# Designing a minibinder against a Tetracyclin repressor-like protein

The target is the Tetracyclin repressor-like C-terminal domain-containing protein from the Chryseobacterium group.

Target sequence: MKNTELTQEIILDLYSKYVLRNNKKPLNVFTFCDDHGISEAEFYSFYANFDQLEADYLKFFMDQSMLLITAEENYYHEHPKTKLLSFYYTFFEQLTLNRSLVIYLIASDKNNLDNLKKLWSLKKEFQLFIKSLNISEPLMDNVNERMEKMERYKNKGIEELYWGHFMATLKFWLDDTSPNFEKTDIFIEKSVDTSFELFEIKPLKKLIDLGKFLFNEKVKNK

Starting binder: QRSFLFSLDDEEVARLFRQRLRRRLRRYRNDDDDDGDVSDDQVAAYLFAAAFFAESSGGTNPFLRRFARRILRLLARFLARRRRRRRRR

Here is the predicted structure of the unmutated complex.
């Protein structure tokens, strides 16, 4: 690779081809760069090492999915449910087209719980996206300290629920054996639709009670 | 032959992704009640597992488990009502 400016996407593509062919990381950064005609300085401008690269790989897919869906002016006028579906369909299509790599990144580690570490880099960004959707209406229009606290409990509960849903969708997708992974598309549609129906009925009071309870749990008592 | 879904700088790749996204959203908006091979019970099971997984990743907090169980019970009643409506079709 010699007369083209190195980008994050080019490094990630070269790395993915290497780990899929060899089922392990490159020997070191020097060897990887030398084999691909890039300098170590160029590599270090994007990543300090391969562990950082792997930890950020799924975040790159999420960032690309967000850029793609938000580039359309119509996106900002869509219903929150449509925005969430747009993200899920786009993100999981990217995962499907890179399925072998994703399995290498999150399913090949025999230490099992370290797979959660790679996914934790996504949580904050994903939950900020969920927060931006304003999926449920404010509980009350009046603002005082108690109402603000209740609103925070509700919002935290919604964010945690959808993070759990994202993880469940990822698990569903990993287990999907249908042609073109069509069952995952159907699962996304049904589960997102169900989640919005859930917030249109009166279980919201129970979410508030749980969020309030969890907040009190984090306040230590001696 | 390339894994080009990484690059949104390629306008042709971005255009193809948006086109496929619009097709998926169009199918959804047509309100087709196609169960395919994904049942309401399977959806409920995965949403329940999602709540337990979220709880487990945050530690052994029993309040998250209770939250998950309450949500699953409400979801199960929801899906039972939808199954009765489908049988009337």
């Amino acid at each position: 690779m010699k007369n083209t400016e190195l980008t994050q996407e080019i490094i990630l593509d070269l790395y993915s081809k290497y780990v899929l062919r060899n089922n392990k990381k490159p020997l070191n950064v020097f060897t990887f760069c030398d084999d691909h005609g890039i300098s170590e300085a160029e590599f270090y401008s994007f990543y300090a090492n391969f562990d950082q690269l792997e930890a950020d790989y799924l975040k790159f897919f999420m960032d690309q999915s967000m850029l793609l869906i938000t580039a359309e002016e119509n996106y900002y006028h869509e219903h929150p449910k449509t925005k969430l579906l747009s993200f899920y369909y786009t993100f999981f299509e990217q995962l499907t087209l890179n399925r072998s790599l994703v399995i290498y990144l999150i399913a090949s580690d025999k230490n099992n719980l370290d797979n959660l570490k790679k996914l934790w880099s996504l949580k904050k960004e994903f939950q900020l996206f969920i927060k931006s959707l304003n999926i449920s209406e404010p509980l009350m229009d009046n603002v005082n300290e108690r109402m603000e606290k209740m609103e925070r409990y509700k919002n935290k509960g919604i964010e945690e629920l959808y993070w759990g849903h994202f993880m469940a969708t990822l698990k569903f997708w990993l287990d999907d054996t249908s042609p073109n992974f069509e069952k995952t598309d159907i699962f996304i549609e049904k589960s997102v639709d169900t989640s919005f129906e859930l917030f249109e009925i009166k279980p919201l009071k129970k979410l508030i009670d749980l969020g309030k309870f969890l907040f009190n749990e984090k306040v230590k008592n001696k | 032959q390339r894994s080009f879904l990484f690059s949104l700088d390629d306008e042709e790749v971005a255009r193809l992704f948006r086109q496929r996204l619009r097709r998926r959203l169009r199918r959804y908006r047509n309100d087709d009640d196609d169960d395919g091979d994904v049942s309401d019970d399977q959806v409920a099971a995965y949403l329940f597992a999602a709540a337990f997984f979220a709880e487990s990743s945050g530690g052994t907090n029993p309040f998250l488990r209770r939250f998950a169980r309450r949500i699953l019970r409400l979801l199960a009643r929801f899906l039972a009502r939808r199954r009765r409506r489908r049988r009337r079709r």

Every structure and outcome here is a computer prediction, and none is a laboratory measurement.

## Mutant 1

Q: Binder Arg24, in helix 1, lies against target Tyr89 and forms salt bridges with Glu93 and Asp185. Binder Asp40 (helix 2) and Arg82 (helix 3) pair with target Lys190 and Glu197. What does R24M+D40K+R82L do?

A: Predicted binding is reduced, and no reliable pose emerges. Each substitution removes a complementary charge, and Lys40 would probably repel target Lys190.

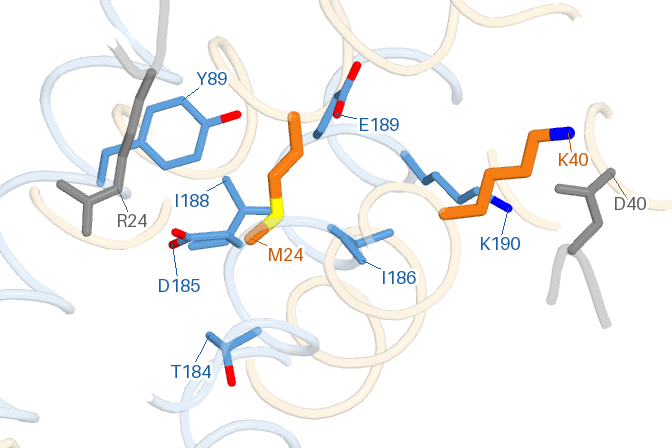
R24M and D40K overlaid on the earlier pose near target Tyr89, Asp185 and Lys190, with old side chains gray, new ones orange and target residues blue. Throughout, dashed lines are the polar contacts of just the one model drawn; the text follows the consensus of the predictions, so the two can differ.

## Mutant 2

Q: Binder Tyr28 hydrogen bonds to target Lys81 and Asp193. Binder Val43 and Tyr46 share target Phe187, while binder Leu75 grazes target Thr194. How does Y28F+V43S+Y46R+L75Q fare?

A: It comes out behind in the prediction, with its placement uncertain. Polar side chains at 43 and 46 may suit the target's aromatic patch poorly, though the substitutions cannot be judged separately.

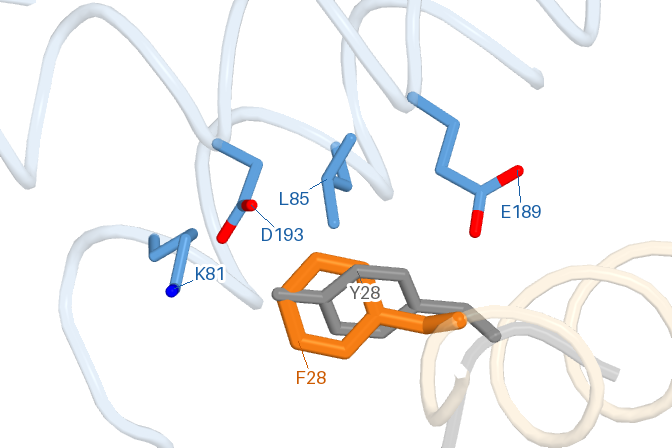
Y28F beside target Lys81, Leu85, Glu189 and Asp193.

## Mutant 3

Q: Binder Leu25 rests on target Thr82 and Tyr89, and binder Tyr46 on target Lys171, Phe172 and Phe187. Binder Phe67 only brushes target Gly157. What follows from L25N+Y46I+F67I?

A: The mutant is predicted to destabilize the complex and has no dependable pose. Trading a leucine for an amide and a broad ring for a shorter branch plausibly weakens nonpolar packing on helices 1 and 2.

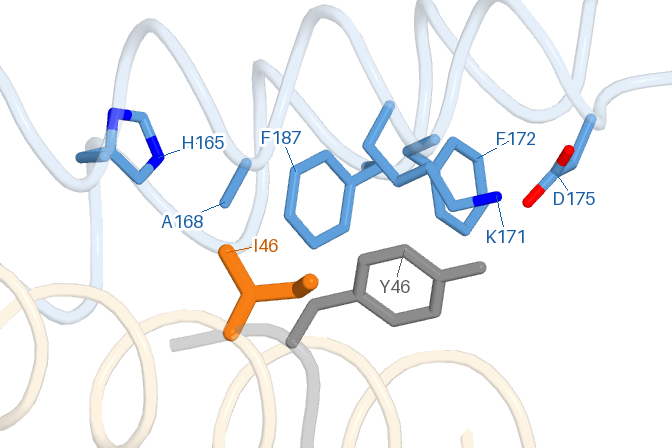
Y46I among target Lys171, Phe172 and Phe187.

## Mutant 4

Q: Binder Phe17 touches target Leu68, Thr90, Glu93, Gln94 and Leu97, and binder Leu21 meets target Ser86 and Tyr89. Binder Phe63 has no regular partner. What about F17I+L21A+F63G?

A: The combination is predicted to be deleterious, and the model cannot settle on a pose. Alanine may leave a gap beside target Tyr89, but any of the substitutions could contribute.

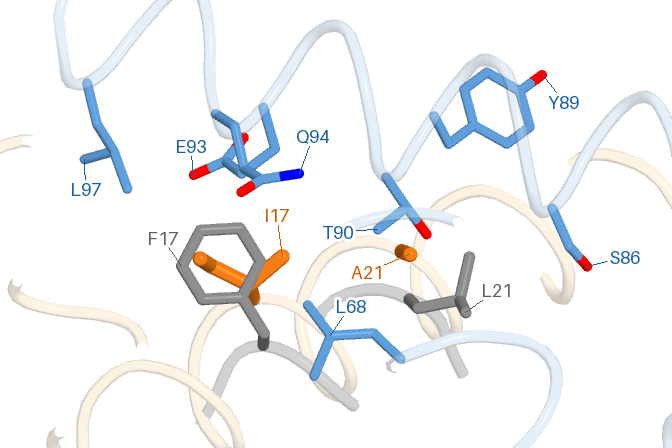
F17I and L21A facing target Leu68, Ser86, Tyr89 and Leu97.

## Mutant 5

Q: R24K+F63Y alters the binder arginine that bridges target Glu93 and Asp185, plus a helix 3 phenylalanine with no lasting contact. What happens?

A: Predicted binding is improved, and this becomes the current lead. Binder Lys24 keeps both salt bridges, and Tyr63 now leans on target Tyr153. Binder Phe67 settles against target Gly157, while binder Ile71 leaves target Leu198. Preserved charge and added helix 3 packing may together explain the gain.

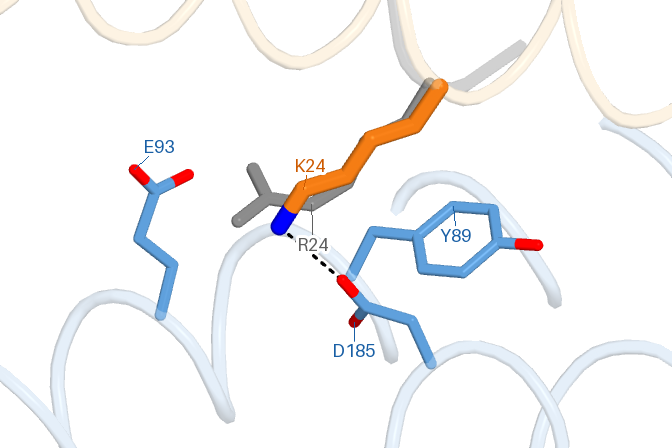
R24K with target Tyr89, Glu93 and Asp185.

## Mutant 6

Q: Binder Leu5, in the N-terminal loop, contacts target Leu12, Asp13, Tyr57, Phe60 and Phe61. Binder Tyr63 touches target Tyr153. How does L5N+Y63I compare?

A: It falls behind the current lead in the prediction, without a trustworthy pose. Asparagine may fit this largely nonpolar site poorly, although its effect is entangled with that of Ile63.

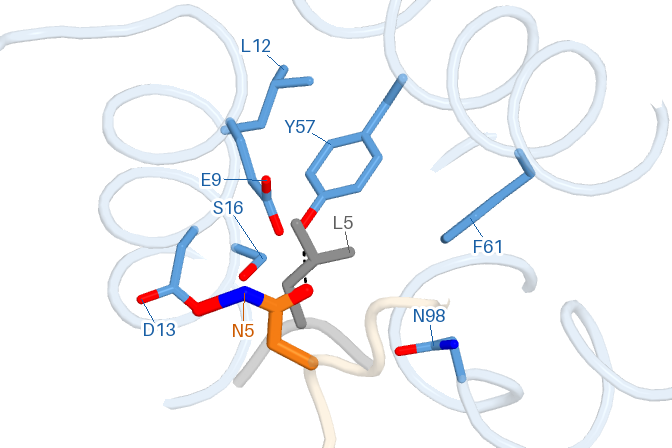
L5N near target Leu12, Asp13, Tyr57 and Phe61.

## Mutant 7

Q: Binder Asp9 hydrogen bonds to target Gln64 and sits near the like-charged Glu9. Binder Arg18 and Arg20 pair with target Glu72 and Glu93. What does D9P+R18H+R20A bring?

A: Predicted binding is sharply reduced, and the pose is unresolved. Losing those salt bridges, or stiffening the loop with proline, may outweigh any relief from repulsion.

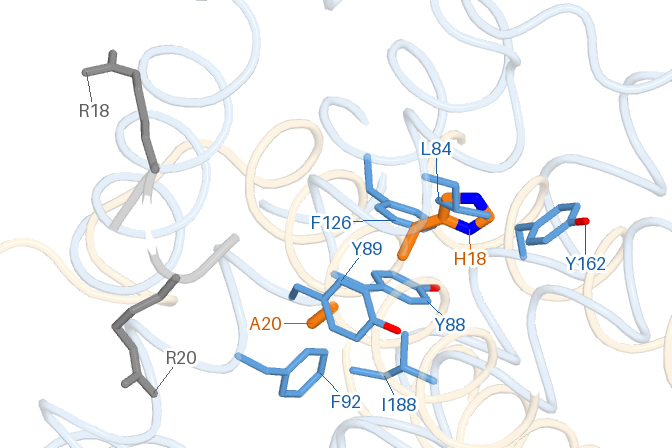
R18H and R20A overlaid on the earlier pose, with target Leu84, Tyr88, Tyr89 and Phe92.

## Mutant 8

Q: With binder Arg20 paired to target Glu93 and binder Tyr63 against target Tyr153, what is the effect of R20H+Y63I?

A: It is predicted to be strongly deleterious, with no convincing pose. Mutant 6 shares Y63I and suffers less, which casts suspicion on R20H. Histidine is shorter and mostly uncharged, so it probably cannot keep the salt bridge.

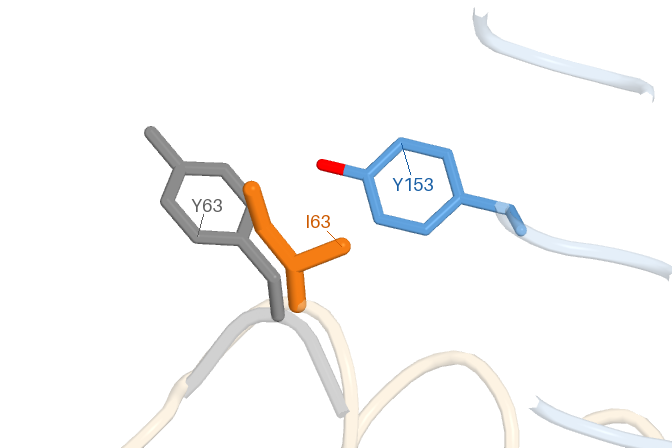
Y63I overlaid on the earlier pose beside target Tyr153.

## Mutant 9

Q: Binder Phe17 and Arg18 both touch target Leu68, and Arg18 also pairs with target Glu72. Binder Lys24 bridges target Glu93 and Asp185, while binder Asp34 has no steady partner. Where does F17I+R18Q+K24R+D34N land?

A: It comes out ahead in the prediction and becomes the current lead. Binder Ile17 still covers target Leu68, Glu93 and Leu97, and binder Gln18 hydrogen bonds to the backbone of target Leu68. The restored Arg24 keeps its bridges, and binder Asn34 reaches target Ile186.

The new contacts may compensate for the lost Arg18 salt bridge. F17I also appears in mutant 4, so it evidently does not decide the outcome alone.

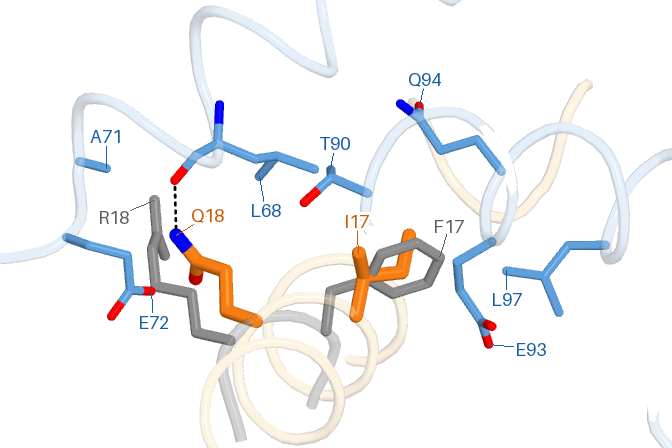
F17I and R18Q near target Leu68, Glu72, Glu93 and Leu97.

## Mutant 10

Q: Binder Phe4 skims target Asp13 and Ser16, and binder Gln18 bonds to the backbone of target Leu68. Binder Phe53 and Tyr63 contact target Trp163 and Tyr153. What comes of F4W+Q18N+F53H+Y63M?

A: The set is predicted to destabilize the complex considerably, leaving its geometry uncertain. Asparagine may be too short for the backbone bond, and histidine offers a more polar ring, but neither is tested alone.

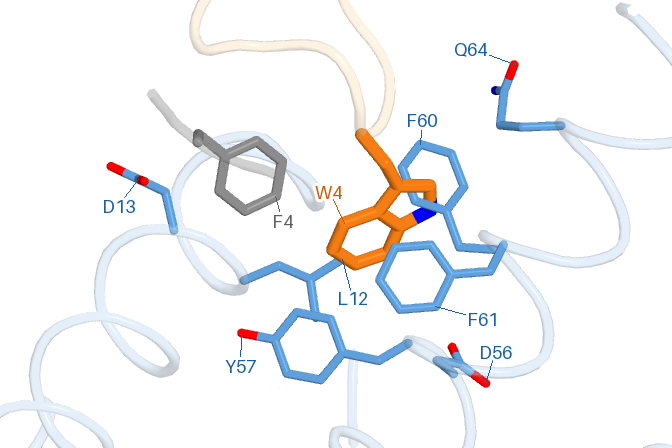
F4W overlaid on the earlier pose near target Leu12, Asp13, Tyr57 and Phe60.

## Mutant 11

Q: Binder Leu5, Ser7 and Asn61 are loop residues touching target Tyr57, Asn98 and Tyr153, respectively. Binder Arg70 grazes target Leu204. What does L5Q+S7W+N61K+R70I do?

A: Predicted binding is essentially unchanged, so the current lead stays. Binder Trp7 and Lys61 find no stable partners, but Gln5 makes a backbone hydrogen bond with target Asn98, and binder Ile70 meets target Leu207. Gains and losses may cancel.

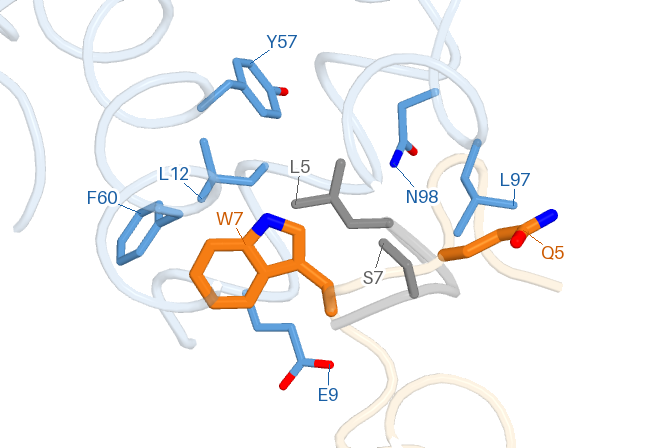
S7W and L5Q near target Tyr57, Phe60 and Asn98, with the old binder overlaid on the new pose.

## Mutant 12

Q: Binder Arg20, Arg29 and Asp35 pair with target Glu93, Glu78 and Lys190, respectively. Binder Val43 nestles against target Phe187, Lys190 and Ser191. How does R20E+R29L+D35P+V43F do?

A: It ends up far behind in the prediction and cannot be placed reliably. Besides the lost charge pairs, Glu20 would likely repel target Glu93, and phenylalanine may crowd the valine's site.

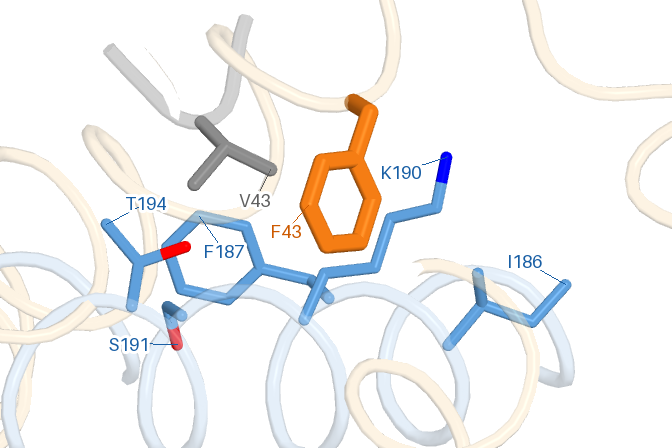
V43F overlaid on the earlier pose by target Phe187, Lys190 and Ser191.

## Mutant 13

Q: In helix 1, binder Leu21 sits on target Ser86 and Tyr89, and binder Arg29 pairs with target Glu78. What is the result of L21N+R29H?

A: Predicted binding is reduced. Binder Asn21 hydrogen bonds to target Thr90 in place of the leucine's packing, and binder His29 has no consistent contact. The new bond apparently cannot repay these losses, consistent with mutant 4, which also gives up Leu21.

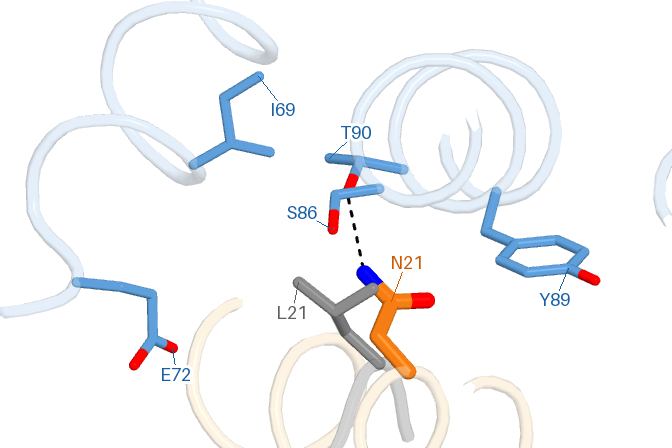
L21N beside target Ser86, Tyr89 and Thr90.

## Mutant 14

Q: Binder Gln42 and Leu74 make only glancing contact with target Phe172 and Leu198, and binder Ala68 has no regular partner. What happens with Q42R+A68L+L74R?

A: Predicted binding is greatly improved, making this the current lead. Binder Arg42 lies against target Phe172, and the binder's new Leu68 reaches target Gly157 and Leu161. Binder Arg74 rests on target Leu198 and hydrogen bonds to the backbone of Glu197.

Longer side chains seem to fill unused space, with arginine offering both a nonpolar stem and a hydrogen-bonding tip. The credit belongs to the set.

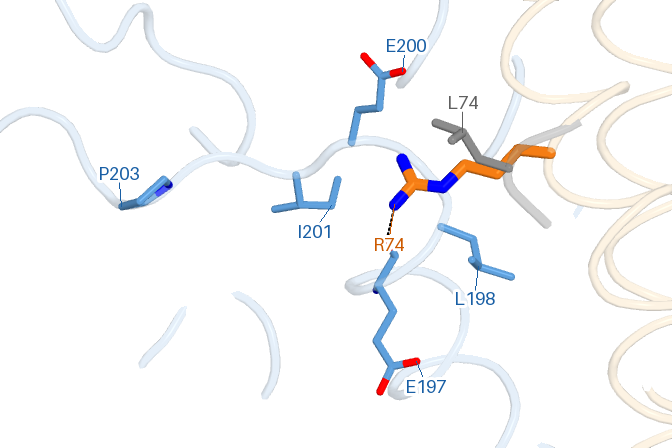
L74R near target Glu197 and Leu198.

## Mutant 15

Q: Binder Gln1 has no lasting contact, and Leu5 now just brushes target Asn98. Binder Tyr63 covers target Lys149, Met150 and Tyr153. What does Q1L+L5N+Y63G change?

A: The mutant is predicted to be neutral and is not carried forward. Binder Leu1 and Asn5 stay peripheral, and Gly63 only skims target Tyr153. The contacts do not explain this tolerance, but the ring at 63 seems dispensable in this background, despite earlier setbacks involving that position.

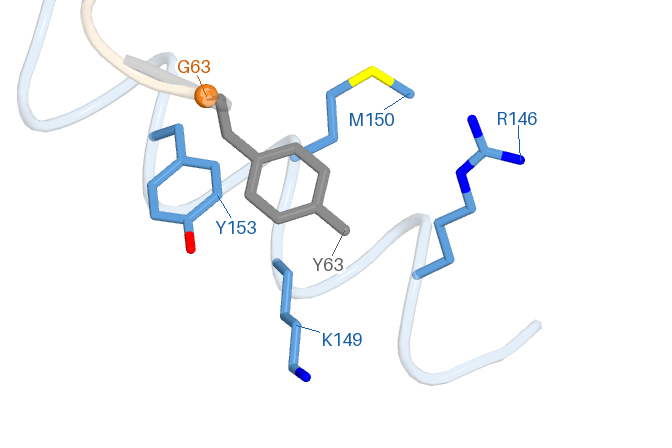
Y63G opposite target Lys149, Met150 and Tyr153.

## Mutant 16

Q: Binder Arg2 has no steady partner, while binder Tyr28 contacts target Leu85 and Glu189 and hydrogen bonds to Asp193. How does R2K+Y28R compare?

A: Predicted binding is about the same, and the current lead stands. Binder Lys2 stays free, and Arg28 only grazes target Glu189 and Asp193. Binder Arg29 moves from target Glu78 to Glu189, and binder Gln18 bonds to target Glu72. These adjustments may offset the tyrosine's loss.

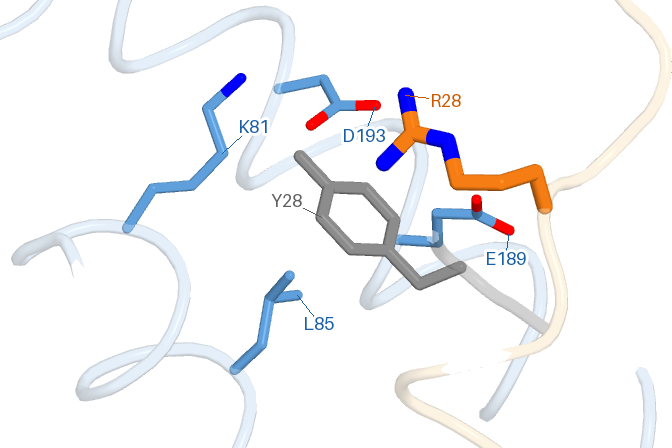
Y28R near target Leu85, Glu189 and Asp193.

## Mutant 17

Q: Binder Phe6 lies on target Ser16, Asn98 and Leu101, and binder Leu47 on target His165 and Thr194. Binder Leu5 and Val13 lightly touch target Asn98 and Leu97. What about L5M+F6E+V13A+L47F?

A: It is predicted to be highly deleterious. Binder Phe47 extends its reach to target Ser191, Ser195 and Leu198, but binder Glu6 only brushes target Ile10, and Met5 and Ala13 lose touch. Binder Leu8 also leaves target Gln64 and Leu68. Loosening the N-terminal loop may be the cost, though Phe47 could also be too bulky.

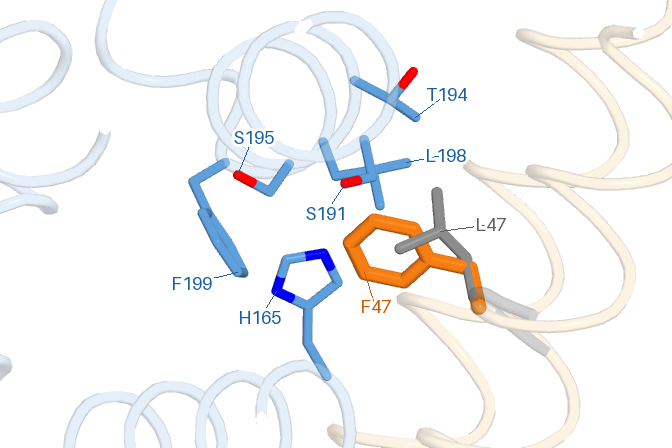
L47F among target His165, Ser191, Thr194, Ser195 and Leu198.

## Mutant 18

Q: Binder Asp40 pairs with target Lys190, and binder Val43 sits against target Phe187, Lys190 and Ser191. What does D40E+V43E do?

A: Predicted binding is severely reduced, with no credible pose. D40E preserves charge, so the likelier cause is forcing a carboxylate into the valine's site beside target Phe187.

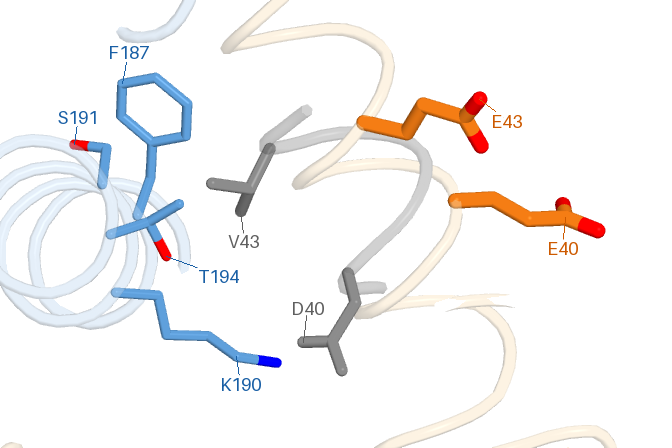
V43E and D40E overlaid on the earlier pose near target Phe187, Lys190 and Ser191.

## The final design

Mutant 14 is the best design overall, far ahead of the start in the prediction and with a confidently modelled interface. It carries F17I+R18Q+D34N+Q42R+F63Y+A68L+L74R.

Final binder: QRSFLFSLDDEEVARLIQQRLRRRLRRYRNDDDNDGDVSDDRVAAYLFAAAFFAESSGGTNPYLRRFLRRILRRLARFLARRRRRRRRR

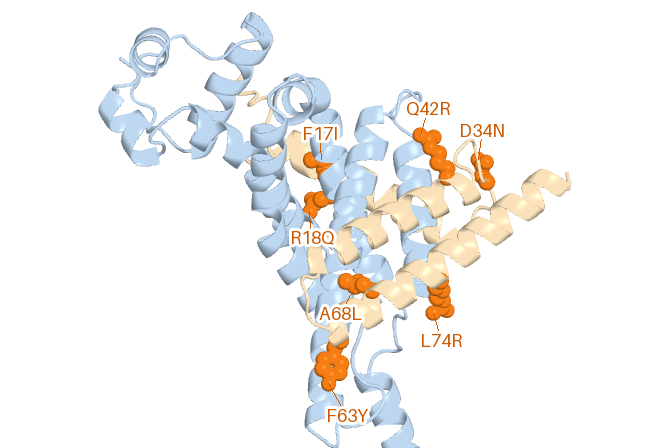
The final complex, with the target pale blue, the binder pale orange and side chains that differ from the start as orange spheres.

## What this target wants

On binder helix 1, the predictions favor nonpolar side chains at 17, 21 and 25, along target Leu68, Leu97 and Tyr89. They also favor Arg20 and either arginine or lysine at 24, facing target Glu93 and Asp185.

On helix 2, they favor Asp40 beside target Lys190, with compact Val43, aromatic Tyr46 and long Arg42 over target Phe172 and Phe187. On helix 3, the favored set includes Leu68 against target Leu161 and Arg74 at target Glu197 and Leu198. Binder Phe6 appears to anchor the N-terminal loop, while positions 1, 2, 5, 28 and 63 tolerate change in some backgrounds.

Avoid removing the positive charge at 20 or 24, shrinking Leu21 or making it polar, and putting a polar or bulky residue at 43. Every mutant with such a change loses ground in the predictions, although each also carries other substitutions.